# Fitting a helical minibinder to a glutathione S-transferase family protein

The surface covered by this binder is built mostly from helices, with loops along its edges. It mixes nonpolar side chains with tyrosines, histidines and charged groups, and belongs to a glutathione S-transferase family protein from a Deltaproteobacteria bacterium.

Target sequence: MDGDGVIYESAIINEYLEEKYPTTPLMPNDQLQRAKVRIWIDFFNSRIHPAAHDITHDKEPEKAKERMQNHLCTLDVAIAEKEYIAGPYSLADVTFVPFYVRRDRYGVVIDNSLPNLKRWGDELVARPAVASTL

Starting binder, 88 residues: MERLTREETAERLKQFAEGLEELTDSPDVADEVTDVANSMVYVIFDPDPDRTITEEDLRHLLALVRAAFERELERYEREERRRRRRRR

Folding the sequences together gives this model.
């Protein structure tokens, strides 16, 4: 798939590093739970990132913004009664961080109309490792 | 020093990524390099924020960032050539 490798590279590197630094894993041991983490990573890479890309490249941007809003609503519902998207803190949460930090570039407003998503994103950027990159 | 803290590692990765980003006009390539570098900090230090790494570890991480940059730049340049051929 030409043109989509940007997200692909970071996801591969993240799994490699998680395996090399296993002190407190960012992937669960159970195979079903690992698949759930990967499903959320795929949701970002196959839904959110393409919509963000289309917005910033002016490719049918009003339709792309509509798709983005729908995906954000999906996330807000999914995180409603969870601290982290797949349960324990994982690579799925890590994958969301760059989008949340850069959200203004996509014309995305995450406020009290998406309260669970706002809580989740604000908690992620407050974590020491994320804060060190800001 | 033989070991780097979280903040030192983040700063070294940031500086390296910024240097690579000066070699491209593509915001997409620049964003990918930034995201790769920052995600390394998240993955390595979120589980143990007080962890330290060696200079050898850092050199390995920098090599991964450079490889990601080179691959992403090549992809961008290939797509630019395809767009130019289609426009005629």
């Amino acid at each position: 798939m030409d043109g989509d490798g940007v997200i692909y590279e970071s996801a591969i590197i993240n799994e490699y590093l998680e395996e090399k630094y296993p002190t407190t894993p960012l992937m669960p041991n159970d195979q079903l739970q690992r698949a759930k983490v990967r499903i959320w990573i795929d949701f970002f890479n196959s839904r959110i990132h393409p919509a963000a890309h289309d917005i910033t490249h002016d490719k049918e941007p009003e339709k792309a913004k509509e798709r983005m809003q729908n995906h954000l609503c999906t996330l807000d519902v999914a995180i409603a009664e969870k601290e982290y998207i797949a349960g324990p803190y994982s690579l799925a949460d890590v994958t969301f961080v760059p989008f949340y930090v850069r959200r203004d570039r996509y014309g995305v407003v995450i406020d009290n109309s998406l309260p669970n998503l706002k809580r989740w994103g604000d908690e992620l950027v407050a974590r020491p490792a994320v804060a060190s990159t800001l | 020093m033989e070991r780097l803290t979280r903040e030192e590692t983040a700063e070294r990765l940031k500086q390296f990524a910024e240097g690579l980003e000066e070699l491209t006009d593509s915001p997409d390539v620049a964003d990918e390099v930034t995201d790769v570098a920052n995600s390394m900090v998240y993955v390595i230090f979120d589980p143990d924020p007080d962890r330290t790494i060696t200079e050898e570890d850092l050199r390995h991480l920098l090599a991964l960032v450079r490889a990601a940059f080179e691959r992403e730049l090549e992809r961008y340049e290939r797509e630019e050539r395809r767009r130019r051929r289609r426009r005629r």

The binder lays its second helix across this surface, with its first and third helices touching on either side. Every structure and every verdict on binding here comes from calculation, not from experiment. Each trial mutates the parent sequence, meaning the best design so far, and is compared with it.

## Trial 1: Asn38→Gln and Asp46→Gln

Both residues sit in the binder's second helix. Asn38 rests against the target's Thr133, while Asp46 hydrogen-bonds to the target's Tyr89 and forms a salt bridge with its Arg127.

Predicted binding is far weaker, and no reliable bound arrangement emerges. A neutral glutamine cannot form the salt bridge, which is a plausible cause, although the two mutations cannot be judged separately.

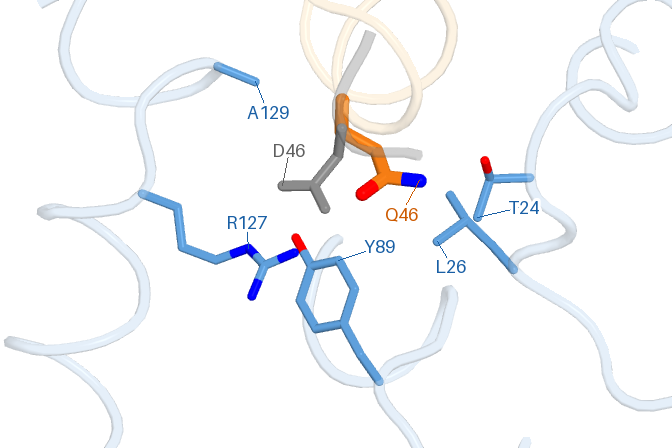
Asp46→Gln near the target's Tyr89, Arg127 and Ala129, with the old side chain gray, the new one orange and target residues blue. Throughout, dashed lines are the polar contacts of just the one model drawn; the text counts only contacts that most of the models share.

## Trial 2: Ala10→Glu and Asp46→Glu

Ala10, in the binder's first helix, lies against the target's Ser132. Asp46 again starts out paired with the target's Tyr89 and Arg127.

This design ranks far worse and cannot be placed on the target with confidence. Glutamate keeps the charge at position 46, so its extra length may be the difficulty. Equally, a large charged group may not fit where Ala10 was.

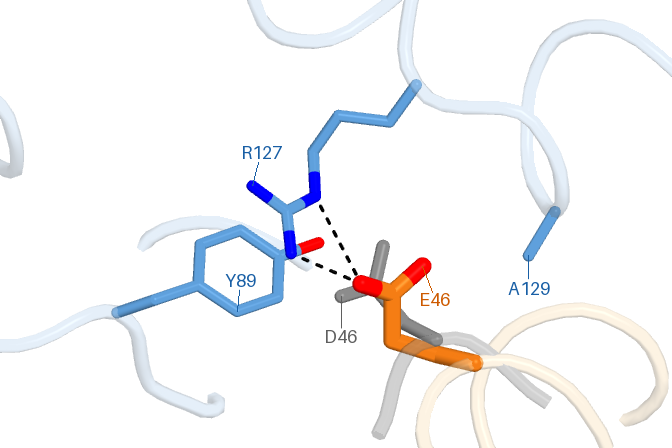
Asp46→Glu beside the target's Tyr89, Arg127 and Ala129.

## Trial 3: Asp28→Glu, Asp35→Tyr and Phe45→Met

All three lie along the binder's second helix. Asp28 hydrogen-bonds to the target's His57, Asp35 contacts its Pro98 and pairs with its Arg102, and Phe45 grazes its Ala129.

The combination is predicted to weaken binding greatly, leaving no trustworthy model of the complex. Tyrosine puts a bulky neutral ring where an acid met an arginine, making it a reasonable suspect, but the other mutations may contribute.

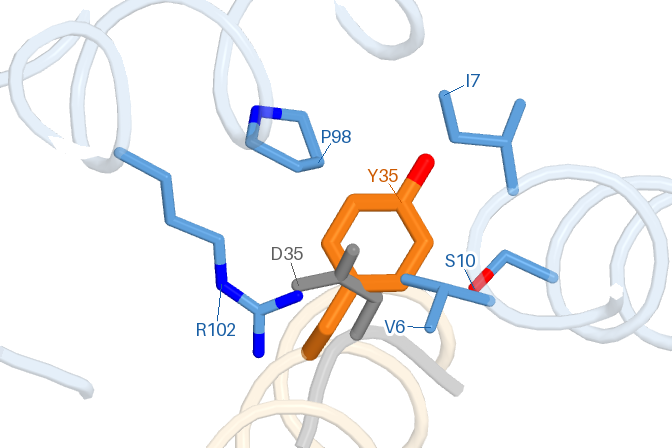
Asp35→Tyr with the target's Ser10, Pro98 and Arg102.

## Trial 4: Glu7→Lys

Glu7, in the binder's first helix, makes a hydrogen bond to the target's Ser132.

The mutant comes out ahead in the prediction and becomes the parent sequence. Lys7 only brushes the serine, so the contacts do not explain the gain. The old hydrogen bond appears dispensable, as exposed ones often are when water can replace them.

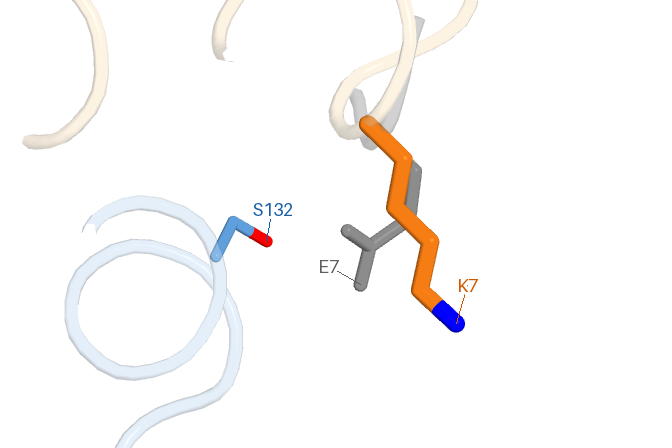
Glu7→Lys next to the target's Ser132.

## Trial 5: His60→Asp, Leu64→His and Glu72→Thr

These mutations fall in the binder's third helix. In the parent model, His60 skims the target's Lys20, Leu64 lies against its Ile13 and Tyr16, and Glu72 has no lasting partner.

Predicted binding is essentially unchanged, and the parent sequence stays. Asp60 forms a salt bridge with the target's Lys20, His64 keeps the leucine's neighbors, and Thr72 just reaches the target's Glu9. Meanwhile, the binder's Tyr42 loses the target's Ala129, and its Val43 loses the target's Leu26 and Leu91. The lost packing may offset the new charge pair.

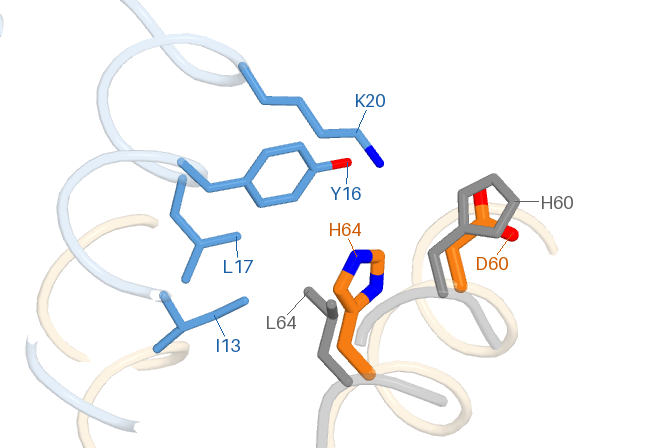
Leu64→His and His60→Asp among the target's Ile13, Tyr16, Leu17 and Lys20.

## Trial 6: Asp35→Glu

The binder's Asp35 touches the target's Pro98 and forms a salt bridge with its Arg102. Glutamate carries the same charge on a side chain one carbon longer.

The design ranks worse. Glu35 still touches the proline, but the salt bridge disappears, even as the binder's Asp31 gains a backbone hydrogen bond with that arginine. Because this mutation comes alone, it suggests that the position needs aspartate's short reach as well as its charge.

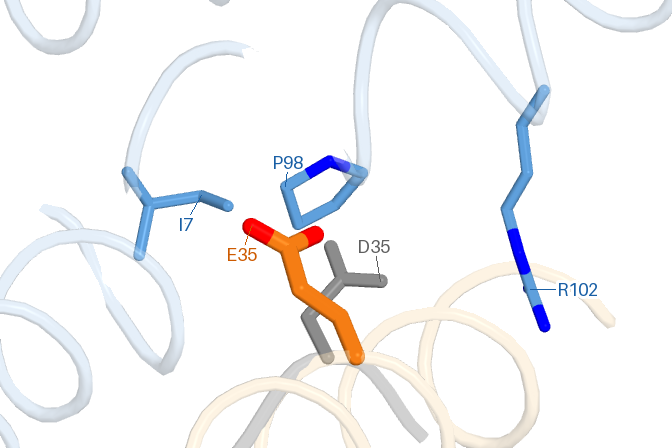
Asp35→Glu beside the target's Pro98 and Arg102.

## Trial 7: Asp57→Tyr

Asp57, in the binder's third helix, hydrogen-bonds to Tyr21 in a target loop.

Predicted binding is weaker. Tyr57 packs against the target tyrosine without the hydrogen bond. The binder's Pro47 gains contact with the target's Pro25, but its Val41 and Val43 lose contacts with the target's Ala129, Leu17 and Glu18. The ring seems a poor exchange for the polar link and may disturb the second helix's seating.

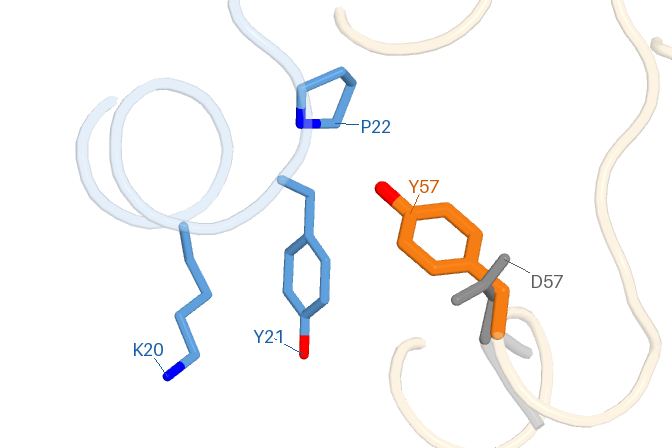
Asp57→Tyr near the target's Lys20, Tyr21 and Pro22.

## Trial 8: Pro27→Leu, Asp28→Met and Pro49→Tyr

At the start of the binder's second helix, Pro27 grazes the target's Arg105 and Asp28 hydrogen-bonds to its His57. In the loop after that helix, Pro49 lightly touches the target's Pro128.

The variant falls far behind in the prediction, with no dependable placement on the target. Methionine cannot reproduce the aspartate's hydrogen bond, and removing both prolines may loosen the backbone. Either could be responsible.

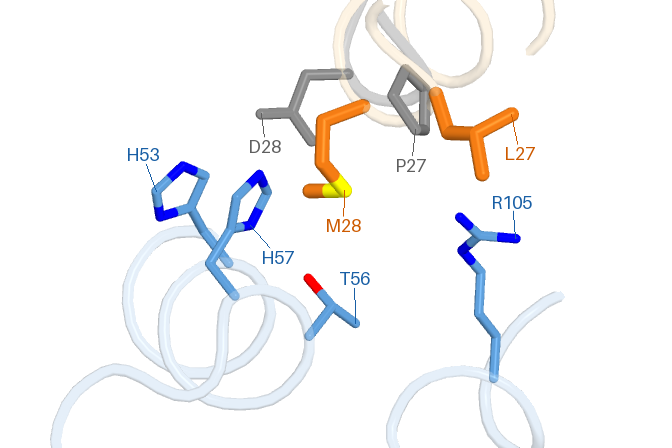
Asp28→Met and Pro27→Leu with the target's His53, Thr56, His57 and Arg105.

## Trial 9: Val36→Ile and Asp57→Glu

Val36, midway along the binder's second helix, contacts the target's Glu9 and Ser10. Asp57 has its hydrogen bond to the target's Tyr21.

Together these are predicted to strengthen binding, and both enter the parent sequence. Ile36 stays against the target's Ser10, while Glu57 keeps the hydrogen bond and also packs against the tyrosine. Adding contact without giving up the polar link could explain the gain, though neither mutation is tested alone.

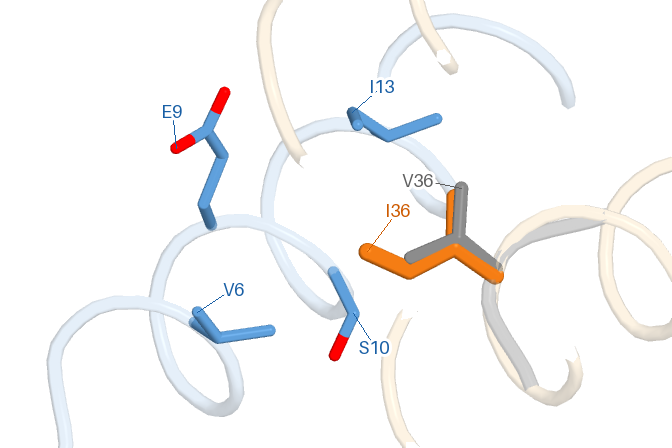
Val36→Ile beside the target's Glu9, Ser10 and Ile13.

## Trial 10: Asn38→Gln and Leu64→Ile

The binder's Asn38 lies against the target's Thr133, and its Leu64 against the target's Tyr16.

This pair ranks worse than the parent sequence. Both contacts survive, and the binder's Ile64 and Ile36 each pick up the target's Ile13, so the contacts offer no clear reason. Isoleucine generally suits helices less well than leucine, but Gln38 could also be the cause.

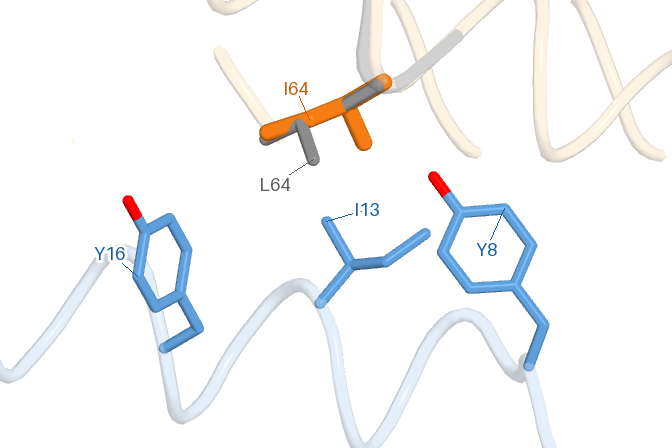
Leu64→Ile near the target's Tyr8, Ile13 and Tyr16.

## Trial 11: Ala10→Ser, Glu72→Ile and Arg75→Leu

The binder's Ala10 sits against the target's Ser132. Late in the third helix, Glu72 contacts the target's Val6, and Arg75 brushes its Asp2, Gly3 and Val6.

The result is weaker predicted binding. Ser10 hydrogen-bonds to the backbone of the target's Ser132, Ile72 meets its Met1 and Glu9, and Leu75 meets its Ile7. However, the binder's Glu79 now lies close to the target's Asp2. Repulsion between these acids, with the arginine's positive charge gone, may outweigh the new contacts.

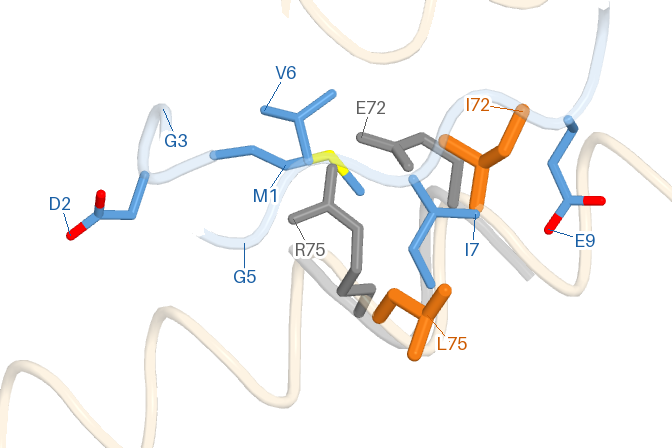
Arg75→Leu and Glu72→Ile by the target's Met1, Asp2, Val6, Ile7 and Glu9.

## Trial 12: Asn38→Met, Ser39→Gln and Tyr42→Ile

These binder residues occupy the center of the interface. Asn38 touches the target's Thr133, and Ser39 scarcely reaches its Asn14, Val94 and Pro98. Tyr42 lies against the target's Val94, Val97, Ala129, Val130 and Thr133, hydrogen-bonding to the last.

Predicted binding is stronger, and all three mutations are carried forward. Met38 spans the target's Pro98 and Thr133. Gln39 hydrogen-bonds to the target's Asn14 while packing against its Val94 and Pro98, and Ile42 keeps the valine contacts. Elsewhere, the binder's Lys14 gains a hydrogen bond to the backbone of the target's Leu134, and its Asp46 loses packing against the target's Arg127 while keeping the salt bridge.

The trio probably fills this largely nonpolar patch more evenly, with longer side chains at 38 and 39 complementing a smaller one at 42. The credit belongs to the group.

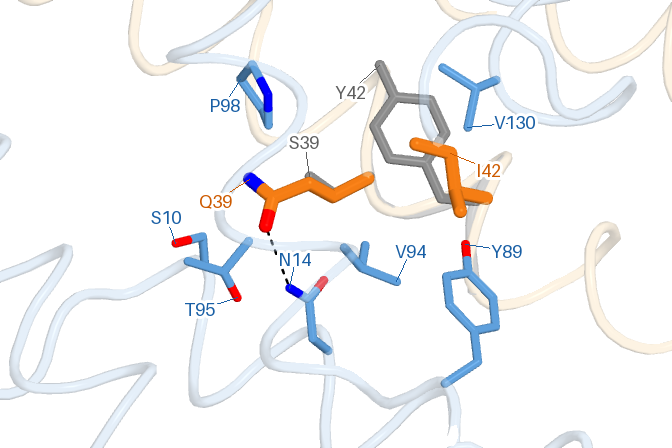
Tyr42→Ile and Ser39→Gln among the target's Asn14, Val94, Pro98 and Val130.

## Trial 13: Glu32→His

Glu32, in the binder's second helix, makes only glancing contact with the target's Ser10.

The design ranks about level with the parent sequence, which is retained. His32 finds no steady partner, although the binder's Ile44 gains contact with the target's Leu17. Position 32 probably contributes little with either side chain.

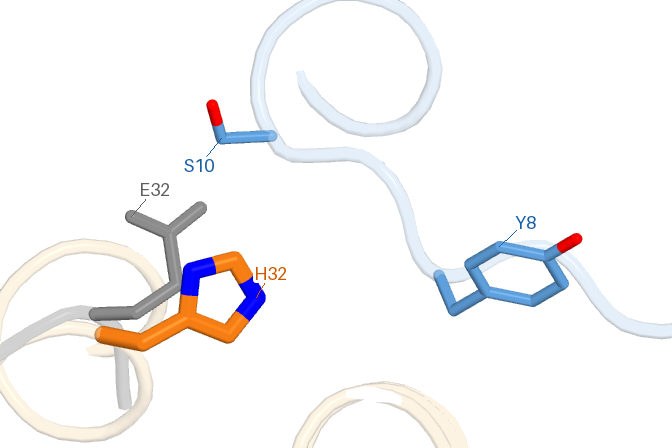
Glu32→His near the target's Tyr8 and Ser10.

## Trial 14: Lys14→Thr, Ile36→Tyr and Glu57→Trp

Each binder helix receives a mutation. Lys14 hydrogen-bonds to the backbone of the target's Leu134, Ile36 contacts its Ser10 and Ile13, and Glu57 both packs against and hydrogen-bonds to its Tyr21.

Predicted binding is much weaker, and the binder shifts on the target. Thr14 loses contact, Tyr36 keeps the isoleucine's neighbors, and Trp57 spreads over the target's Tyr16, Leu17, Lys20 and Tyr21 without a hydrogen bond. Despite some added packing elsewhere, the binder's Gln39 loses its bond to the target's Asn14, and its Ala10 and Met40 part from the target's Ser132 and Leu17. The large rings may push the binder out of register, though the lost lysine could matter too.

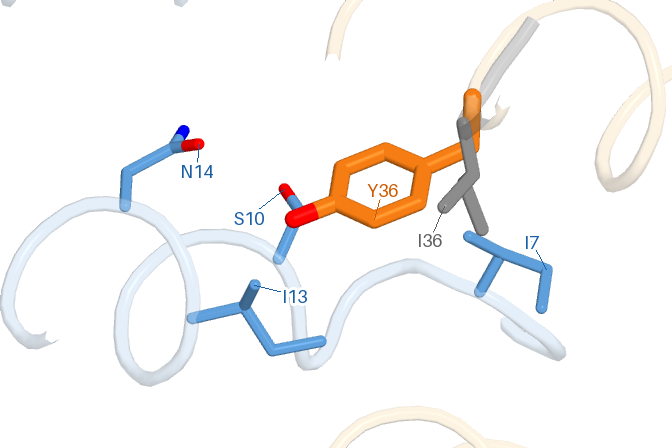
Ile36→Tyr with the target's Ser10, Ile13 and Asn14.

## Trial 15: Phe45→Leu and Arg71→Tyr

The binder's Phe45 grazes the target's Ala129. Arg71, in the third helix, forms a salt bridge with the target's Glu9.

The mutations are predicted to weaken binding. Leu45 remains marginal, while Tyr71 trades the salt bridge for packing against the target's Gly5 and Tyr8. Among other rearrangements, the binder's distant Arg6 loses its contact with the target's Pro128 and its hydrogen bond to Ser132. The missing charge pair is a likely cause, but the change at 45 is not ruled out.

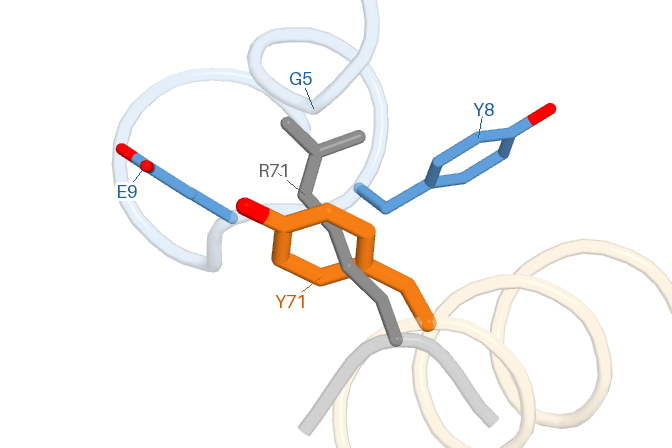
Arg71→Tyr beside the target's Gly5, Tyr8 and Glu9.

## Trial 16: Ile44→Val

Ile44, near the end of the binder's second helix, rests against the target's Tyr21.

Predicted binding holds about steady, so isoleucine stays. Val44 still reaches the tyrosine, although the binder's Met40 loses contact with the target's Ile13. Either branched nonpolar side chain seems adequate here.

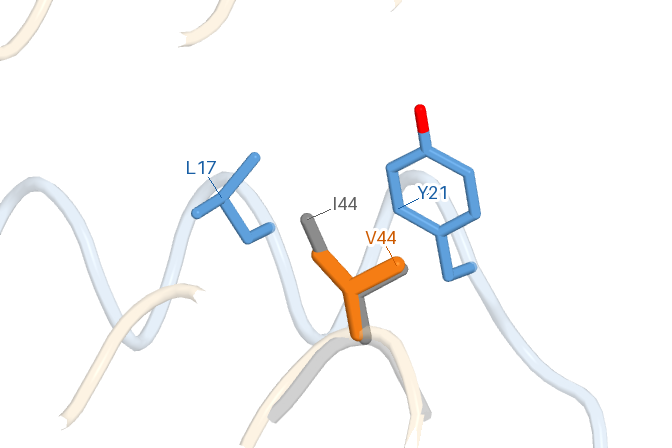
Ile44→Val near the target's Leu17 and Tyr21.

## Trial 17: Glu57→Leu

The binder's Glu57 lies against the target's Tyr21 and hydrogen-bonds to it. Leucine is similar in size but nonpolar.

The mutant comes out behind in the prediction. Leu57 keeps the packing without the hydrogen bond, and the binder's Leu64 loses contact with the target's Tyr16. Tyrosine, tryptophan and leucine at this position all lack that bond, and all occur in designs that rank worse, which suggests that packing alone cannot replace it.

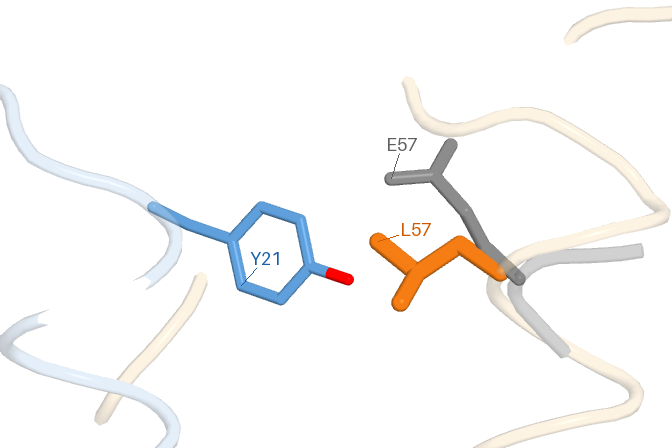
Glu57→Leu next to the target's Tyr21.

## The resulting design

The best design is the one from trial 12. It carries Glu7→Lys, Val36→Ile, Asn38→Met, Ser39→Gln, Tyr42→Ile and Asp57→Glu. It ranks far better than the starting binder, and its interface is predicted with confidence.

Final sequence: MERLTRKETAERLKQFAEGLEELTDSPDVADEVTDIAMQMVIVIFDPDPDRTITEEELRHLLALVRAAFERELERYEREERRRRRRRR

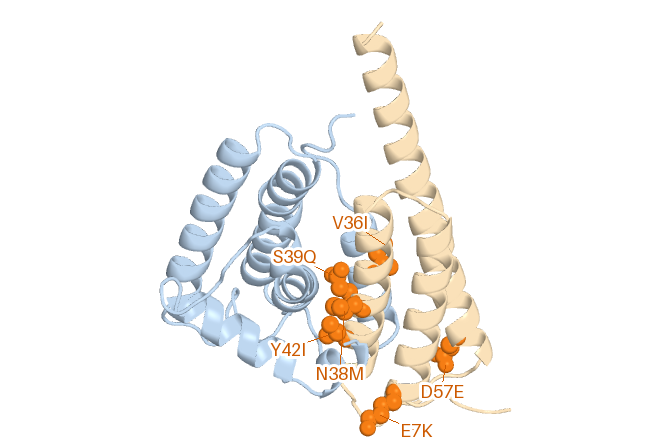
The whole final complex, with the target pale blue, the binder pale orange and the side chains that differ from the start as orange spheres.

## What this target wants from a binder

The predictions favor a central helix with nonpolar, non-aromatic side chains facing the target's Val94, Val97, Pro98, Val130 and Thr133. The binder's Met38 and Ile42 do this alongside Gln39, which also reaches the target's Asn14, although they are supported only as a set. The binder's Ile36, Met40, Val43 and Ile44 cover the neighboring strip from the target's Ser10 to Tyr21, and valine serves about equally well at 44.

Around that center, the predictions favor precisely placed polar groups. The clearest cases are aspartate at binder position 35, facing the target's Arg102, and an acid at 57, glutamate in the best design, bonded to the target's Tyr21. Evidence from combined mutations also supports keeping the binder's Asp28 by the target's His53 and His57, Asp46 by its Tyr89 and Arg127, and Arg71 by its Glu9. Binder position 32 appears tolerant, and lysine is preferred to glutamate at 7 for reasons the contacts leave open.

The changes to avoid, on these predictions, are lengthening Asp35, trading hydrogen bonds or salt bridges for rings or purely nonpolar groups, and possibly leaving an acid close to the target's Asp2. Added contact tends to help when the existing polar links at the edges stay in place.